# Fitting a nanobody to a proline-rich site on a cupin

A lysine, long and positively charged, stands out among the prolines, glycines and aliphatic side chains of one surface of the cupin type-1 domain-containing protein from Terriglobales. This protein is the target, and the binder is a nanobody. All structures and outcomes described here are predictions from models, and none has been checked by experiment.

Target sequence: MKRLIPALALALASSFVAAQTGGITVWSKGMPPDGIKGKAEFGDHELSISHREKDGRAELHKTKADVMVIQSGTATLVSGGEVIDPVPTAPNEIQGSGIRNGTKRTVGPGDVIEIPIGVPHQFFLAPGTQITYVVVKVVKQP

Starting nanobody: QVQLQESGGGLVQAGGSLRLSCAASGSTISDKLVGWYRQAPGKQREFVAISSRKGAVDAGSVKGRFTISRDNAKNTVYLQMNSLEPEDTAVYYCNVFRRARDYWGQGTQVTVSA

Residues are numbered sequentially along each chain, without an antibody scheme. The lysine, target Lys62, initially forms a hydrogen bond with nanobody Tyr37 and a salt bridge with Asp102 in the nanobody's CDR3 loop. CDR2 lies along the target's proline-rich stretch, from Pro86 to Pro91. Each candidate is made from the best design so far, called the template.

## CDR2 and the proline-rich stretch

The first candidate carries Val57Pro, replacing a CDR2 valine that rests against target Pro88, Thr89, Ala90 and Pro91. The change is predicted to be deleterious, and no reliable binding pose emerges. Proline is nonpolar like valine, but it restricts the backbone and removes an amide hydrogen, which may distort the loop.

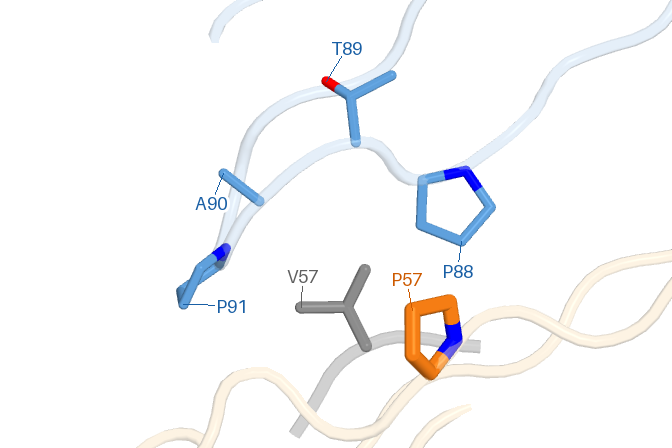
Val57Pro laid onto the template's pose, with the old side chain in gray, the new one in orange, and target Pro88, Thr89, Ala90 and Pro91 in blue. These views use one predicted model apiece and draw its polar contacts as dashes; the description keeps to bonds found in a majority of the models.

Val57Glu/Phe97Asp replaces the same valine along with a CDR3 phenylalanine that contacts target Leu60, Lys62 and Ile94. This candidate underperforms in silico, and its placement is uncertain. Burying carboxylates against largely nonpolar surfaces is probably costly, although either change could be responsible.

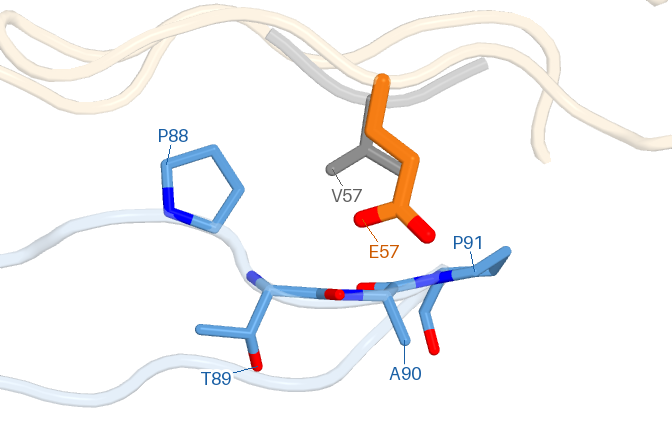
Val57Glu superimposed on the template's pose, beside target Pro88, Thr89, Ala90 and Pro91.

Leu33Ile/Val57Ala shortens the valine and reshapes a CDR1 leucine that touches target Pro86, Pro88 and Ile94. The pair is predicted to diminish binding. No dependable contacts can be read, but alanine may leave a gap, and isoleucine's branch near the backbone may fit differently.

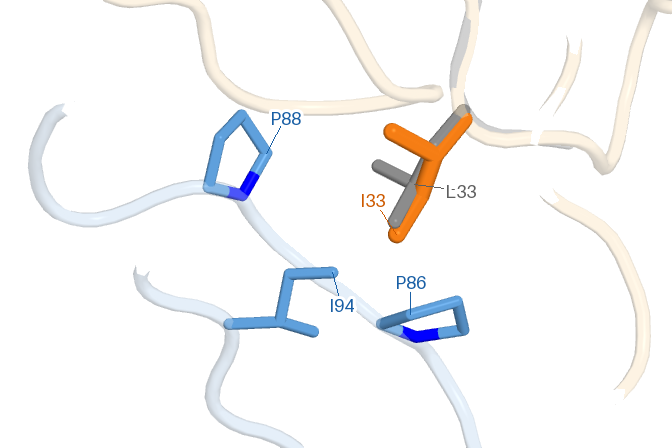
Leu33Ile laid onto the template's pose, with target Pro86, Pro88 and Ile94.

Ser52Ile/Arg99Leu makes two polar positions hydrophobic. In the template, Ser52 grazes target Pro86, Val87 and Pro88, while Arg99 of CDR3 forms a salt bridge with target Glu82. The candidate underperforms in silico and has no well-defined pose. Leucine cannot keep the salt bridge, and isoleucine may crowd the prolines.

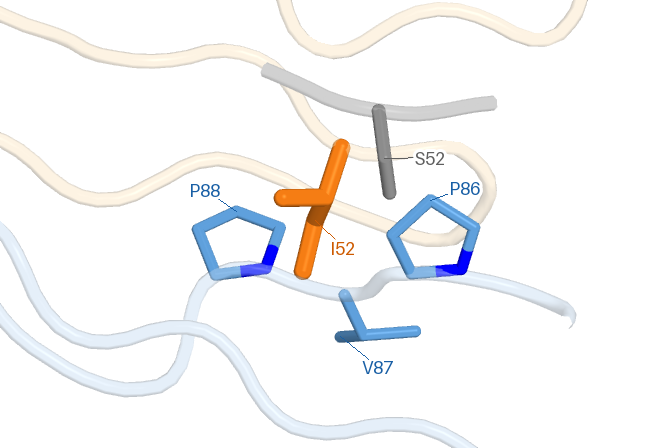
Ser52Ile overlaid on the template's pose, near target Pro86, Val87 and Pro88.

Ser52Arg/Gly55Asp puts charges at that serine and at a CDR2 glycine that only skims target Pro88. The predicted effect is deleterious. The modelled complex is too uncertain to show why, though both new side chains demand more room and more hydration.

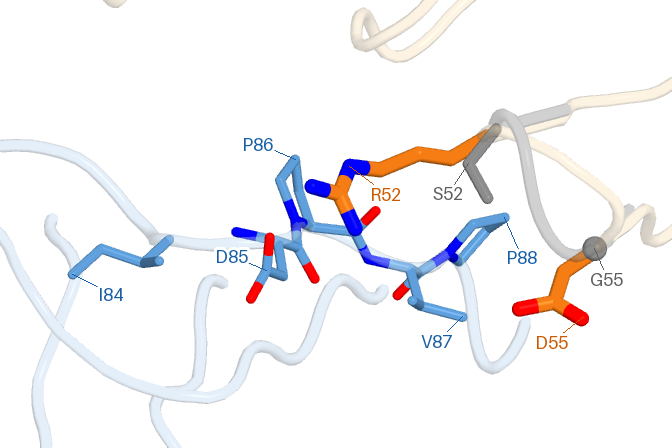
Ser52Arg/Gly55Asp laid onto the template's pose, along target Ile84, Asp85, Pro86, Val87 and Pro88.

Val57Phe/Asp58Tyr places aromatic rings at the valine facing target Pro88 to Pro91 and at its neighbor, which lightly brushes target Pro91. Binding is predicted to diminish, with no trustworthy pose. One possibility is that phenylalanine is too large for the valine's space.

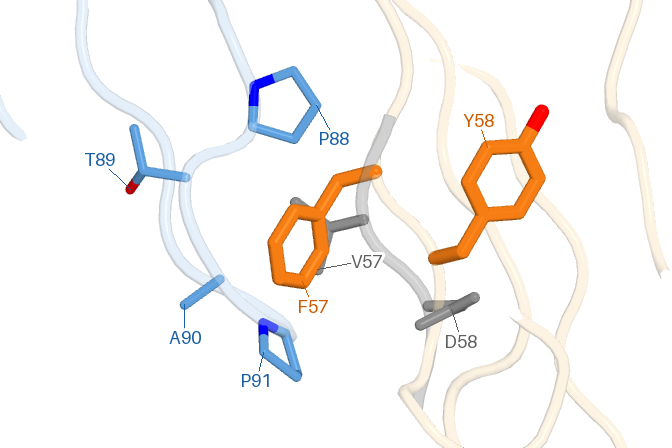
Val57Phe/Asp58Tyr beside target Pro88, Thr89, Ala90 and Pro91.

Val57Ile adds just one methylene group to the side chain lying on this stretch. It underperforms in silico and leaves the binding geometry unresolved. Since isoleucine retains valine's branching and hydrophobicity, the result suggests a close limit on size.

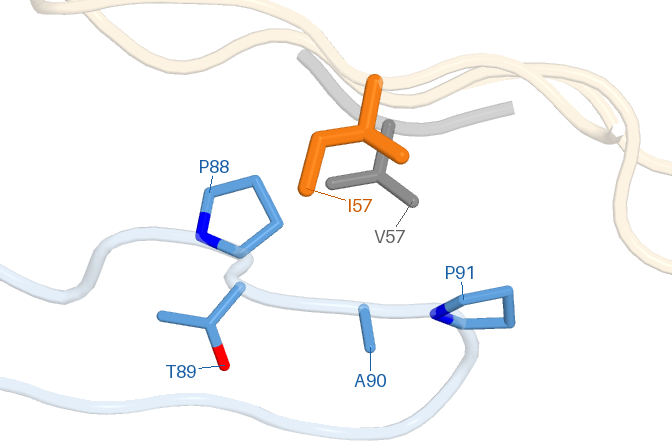
Val57Ile with target Pro88, Thr89, Ala90 and Pro91.

## CDR3 and the surface around target Lys62

Val57Ile/Arg99Asn repeats that change and also replaces the arginine paired with target Glu82. The combination is predicted to be deleterious, again without a reliable pose. Because Val57Ile is unfavorable alone, the result says little about the value of the salt bridge.

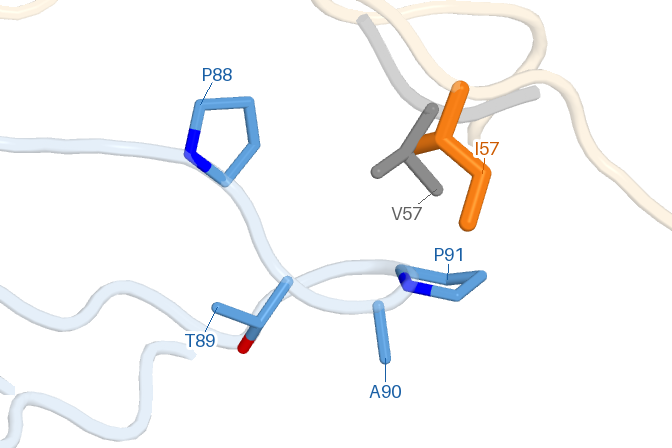
Val57Ile superimposed on the template's pose, facing target Pro88, Thr89, Ala90 and Pro91.

Asp58Ser/Phe97Ile alters the aspartate near target Pro91 and the ring that meets target Leu60, Lys62 and Ile94. It underperforms in silico, so the starting nanobody is still the template. The new contacts cannot be established. Both aspartate and isoleucine at position 97 remove a broad aromatic face, which may matter, but neither is tested alone.

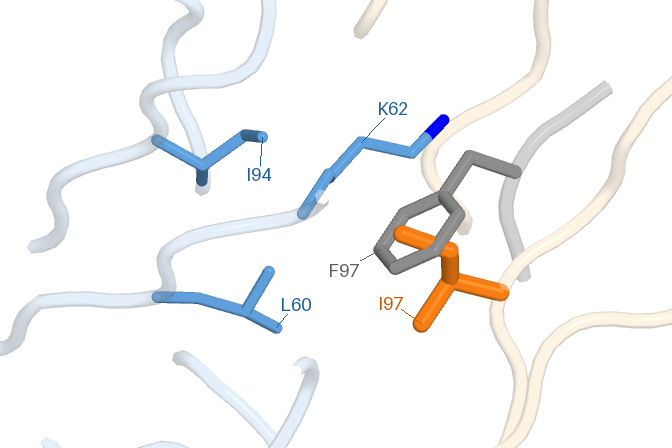
Phe97Ile near target Leu60, Lys62 and Ile94.

Ala100Tyr enlarges a CDR3 alanine that scarcely reaches target Gly118. The change is predicted to boost binding, and this candidate becomes the template. The tyrosine lies against target Gly80 and Pro120 and forms a hydrogen bond with the backbone of target Gly81. Glycines leave the main chain accessible, which probably suits a flat ring tipped with a hydroxyl.

Contacts also shift elsewhere. Nanobody Ser52 gains a hydrogen bond to the backbone of target Pro86, and nanobody Arg53 and Lys54 engage target Asp85. The losses include the salt bridge from nanobody Arg99 to target Glu82, which therefore seems dispensable here.

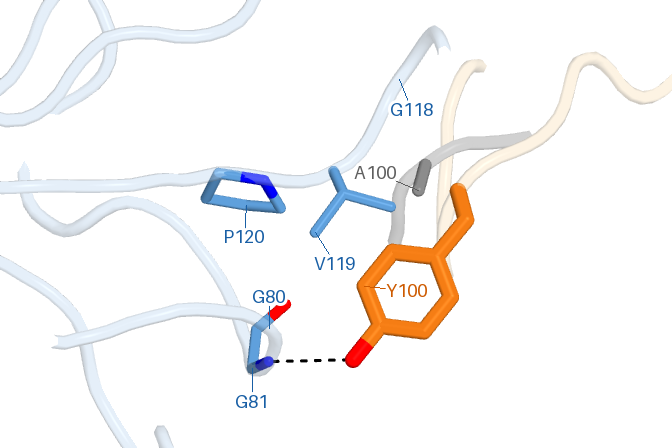
Ala100Tyr among target Gly80, Gly81, Gly118, Val119 and Pro120.

Phe97Tyr/Asp102Asn adds a hydroxyl to the ring now touching target Leu60, Lys62 and Gly118, and neutralizes the aspartate paired with target Lys62. The candidate outperforms the template in silico, and both changes are carried forward. Nanobody Tyr97 stays against target Leu60 and Gly118 and gains a hydrogen bond to the Gly118 backbone. Nanobody Asn102 holds the lysine through a hydrogen bond in place of the salt bridge, while nanobody Tyr37 loses its own bond to it. The new backbone bond is a plausible source of the gain, but the two changes are not separated.

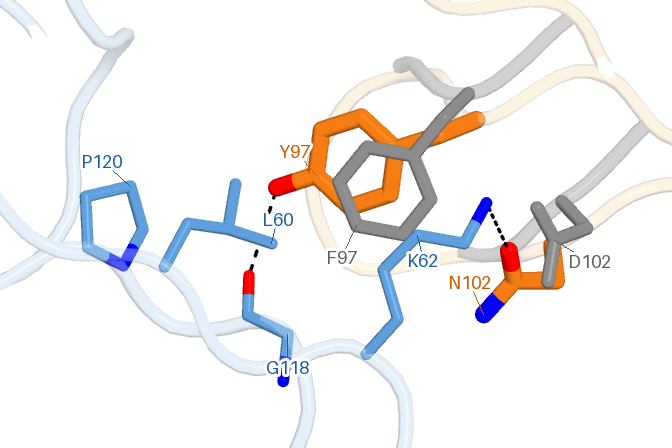
Phe97Tyr/Asp102Asn with target Leu60, Lys62, Gly118 and Pro120.

## Packing around target Ile94 and the glycine-containing loops

Leu33Ile/Gly55Arg changes the leucine that now contacts only target Ile94 and the glycine at the edge of target Pro88. The pair is predicted to be strongly deleterious and is discarded. Nanobody Ile33 touches target Pro86 and Ile94, and Arg55 reaches target Val87. Nearby, nanobody Ser52 and Lys54 lose packing, although Lys54 gains a salt bridge to target Asp85. CDR2 may be disturbed by losing a flexible glycine, but the contacts do not explain so large a decline.

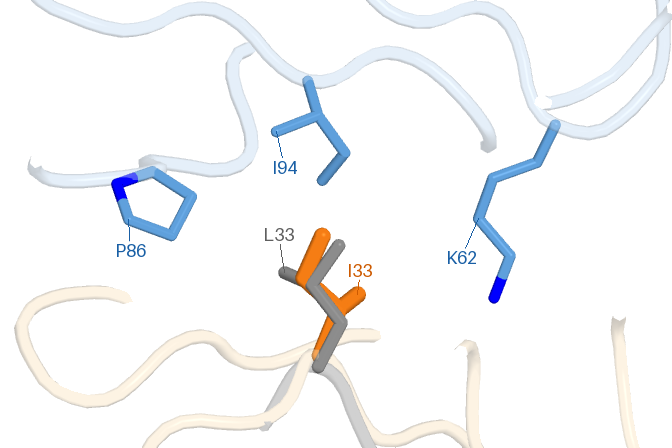
Leu33Ile beside target Lys62, Pro86 and Ile94.

Ile50Leu/Val57Ser replaces a CDR2 isoleucine resting on target Lys62 and Pro88, together with the valine covering target Pro88 to Pro91. In silico, it underperforms the template. Nanobody Leu50 keeps the old contacts and adds target Ile94, whereas Ser57 retains only a faint touch on target Pro88 and Ala90. Lost nonpolar packing at position 57 is the likelier cause, though the leucine may contribute.

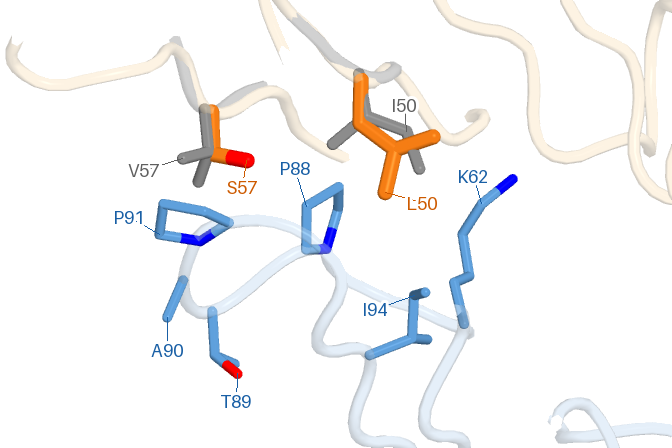
Ile50Leu/Val57Ser with target Lys62, Pro88, Thr89, Ala90, Pro91 and Ile94.

Tyr97Phe/Tyr100Leu replaces the tyrosines bonded to the target backbone at Gly118 and Gly81, respectively. Binding is predicted to diminish, and the template keeps both tyrosines. Nanobody Phe97 still contacts target Leu60 and Gly118 but cannot form the hydrogen bond. Nanobody Leu100 keeps target Val119 while losing Gly80, Pro120 and the bond to Gly81. This supports a role for the tyrosines without showing how much each contributes.

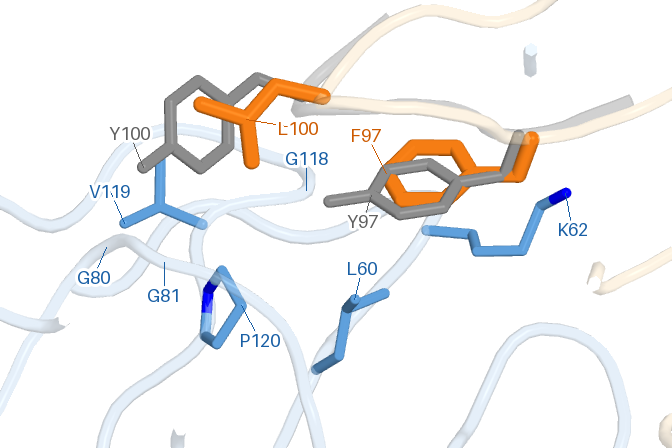
Tyr97Phe/Tyr100Leu among target Leu60, Lys62, Gly80, Gly81, Gly118, Val119 and Pro120.

Ile50Met/Asp58Tyr changes the isoleucine on target Lys62 and Pro88 and an aspartate that now has no lasting target contact. The pair is predicted to be beneficial and is retained. Nanobody Met50 leaves the lysine and lies against target Pro88, Asn92 and Ile94, while nanobody Tyr37 recovers its hydrogen bond to target Lys62. Flexible, unbranched methionine may follow this surface better than isoleucine. Tyr58 makes no persistent contact with the target, but an indirect contribution cannot be excluded.

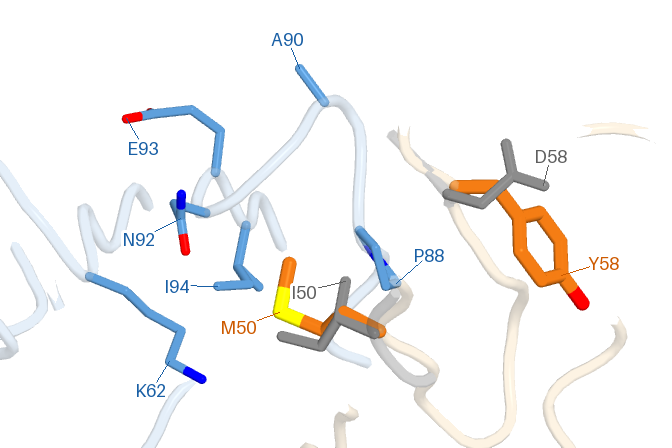
Ile50Met/Asp58Tyr with target Lys62, Pro88, Ala90, Asn92, Glu93 and Ile94.

## The whole interface

The best design overall carries Ile50Met/Asp58Tyr/Phe97Tyr/Ala100Tyr/Asp102Asn. It outperforms the starting nanobody in silico by a wide margin, and its interface is modelled with confidence.

Final nanobody: QVQLQESGGGLVQAGGSLRLSCAASGSTISDKLVGWYRQAPGKQREFVAMSSRKGAVYAGSVKGRFTISRDNAKNTVYLQMNSLEPEDTAVYYCNVYRRYRNYWGQGTQVTVSA

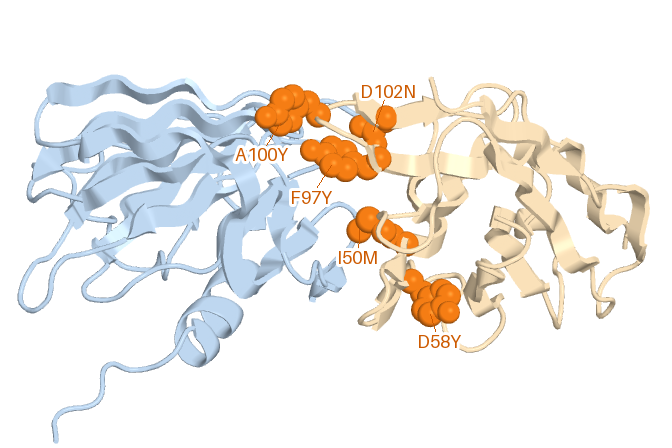
The final complex, with the target in pale blue, the nanobody in pale orange and the side chains that differ from the start as orange spheres.

In CDR3, the predictions favor tyrosines at positions 97 and 100, whose rings cover target Leu60, Val119 and Pro120 and whose hydroxyls can reach the backbone at glycines. Target Lys62 does not appear to need an acidic partner, since nanobody Tyr37, Asn95 and Asn102 supply neutral hydrogen bonds.

Along the target's proline-rich stretch and Ile94, the predictions favor closely fitted nonpolar side chains: valine at nanobody position 57 and methionine at 50, the latter tested only alongside Tyr58. Nanobody Leu33 and Phe47 complete this patch, and the small Ser52 bonds to the target backbone. Framework residues Tyr37, Gln44, Arg45 and Trp104 cover the target's C-terminal end.

The clearest change to avoid is replacement of nanobody Val57, since every candidate that alters it underperforms in silico, even with isoleucine alone. Paired changes argue more tentatively against isoleucine at 33, bulky or charged residues at 52 and 55, and removal of either CDR3 ring at 97 or 100.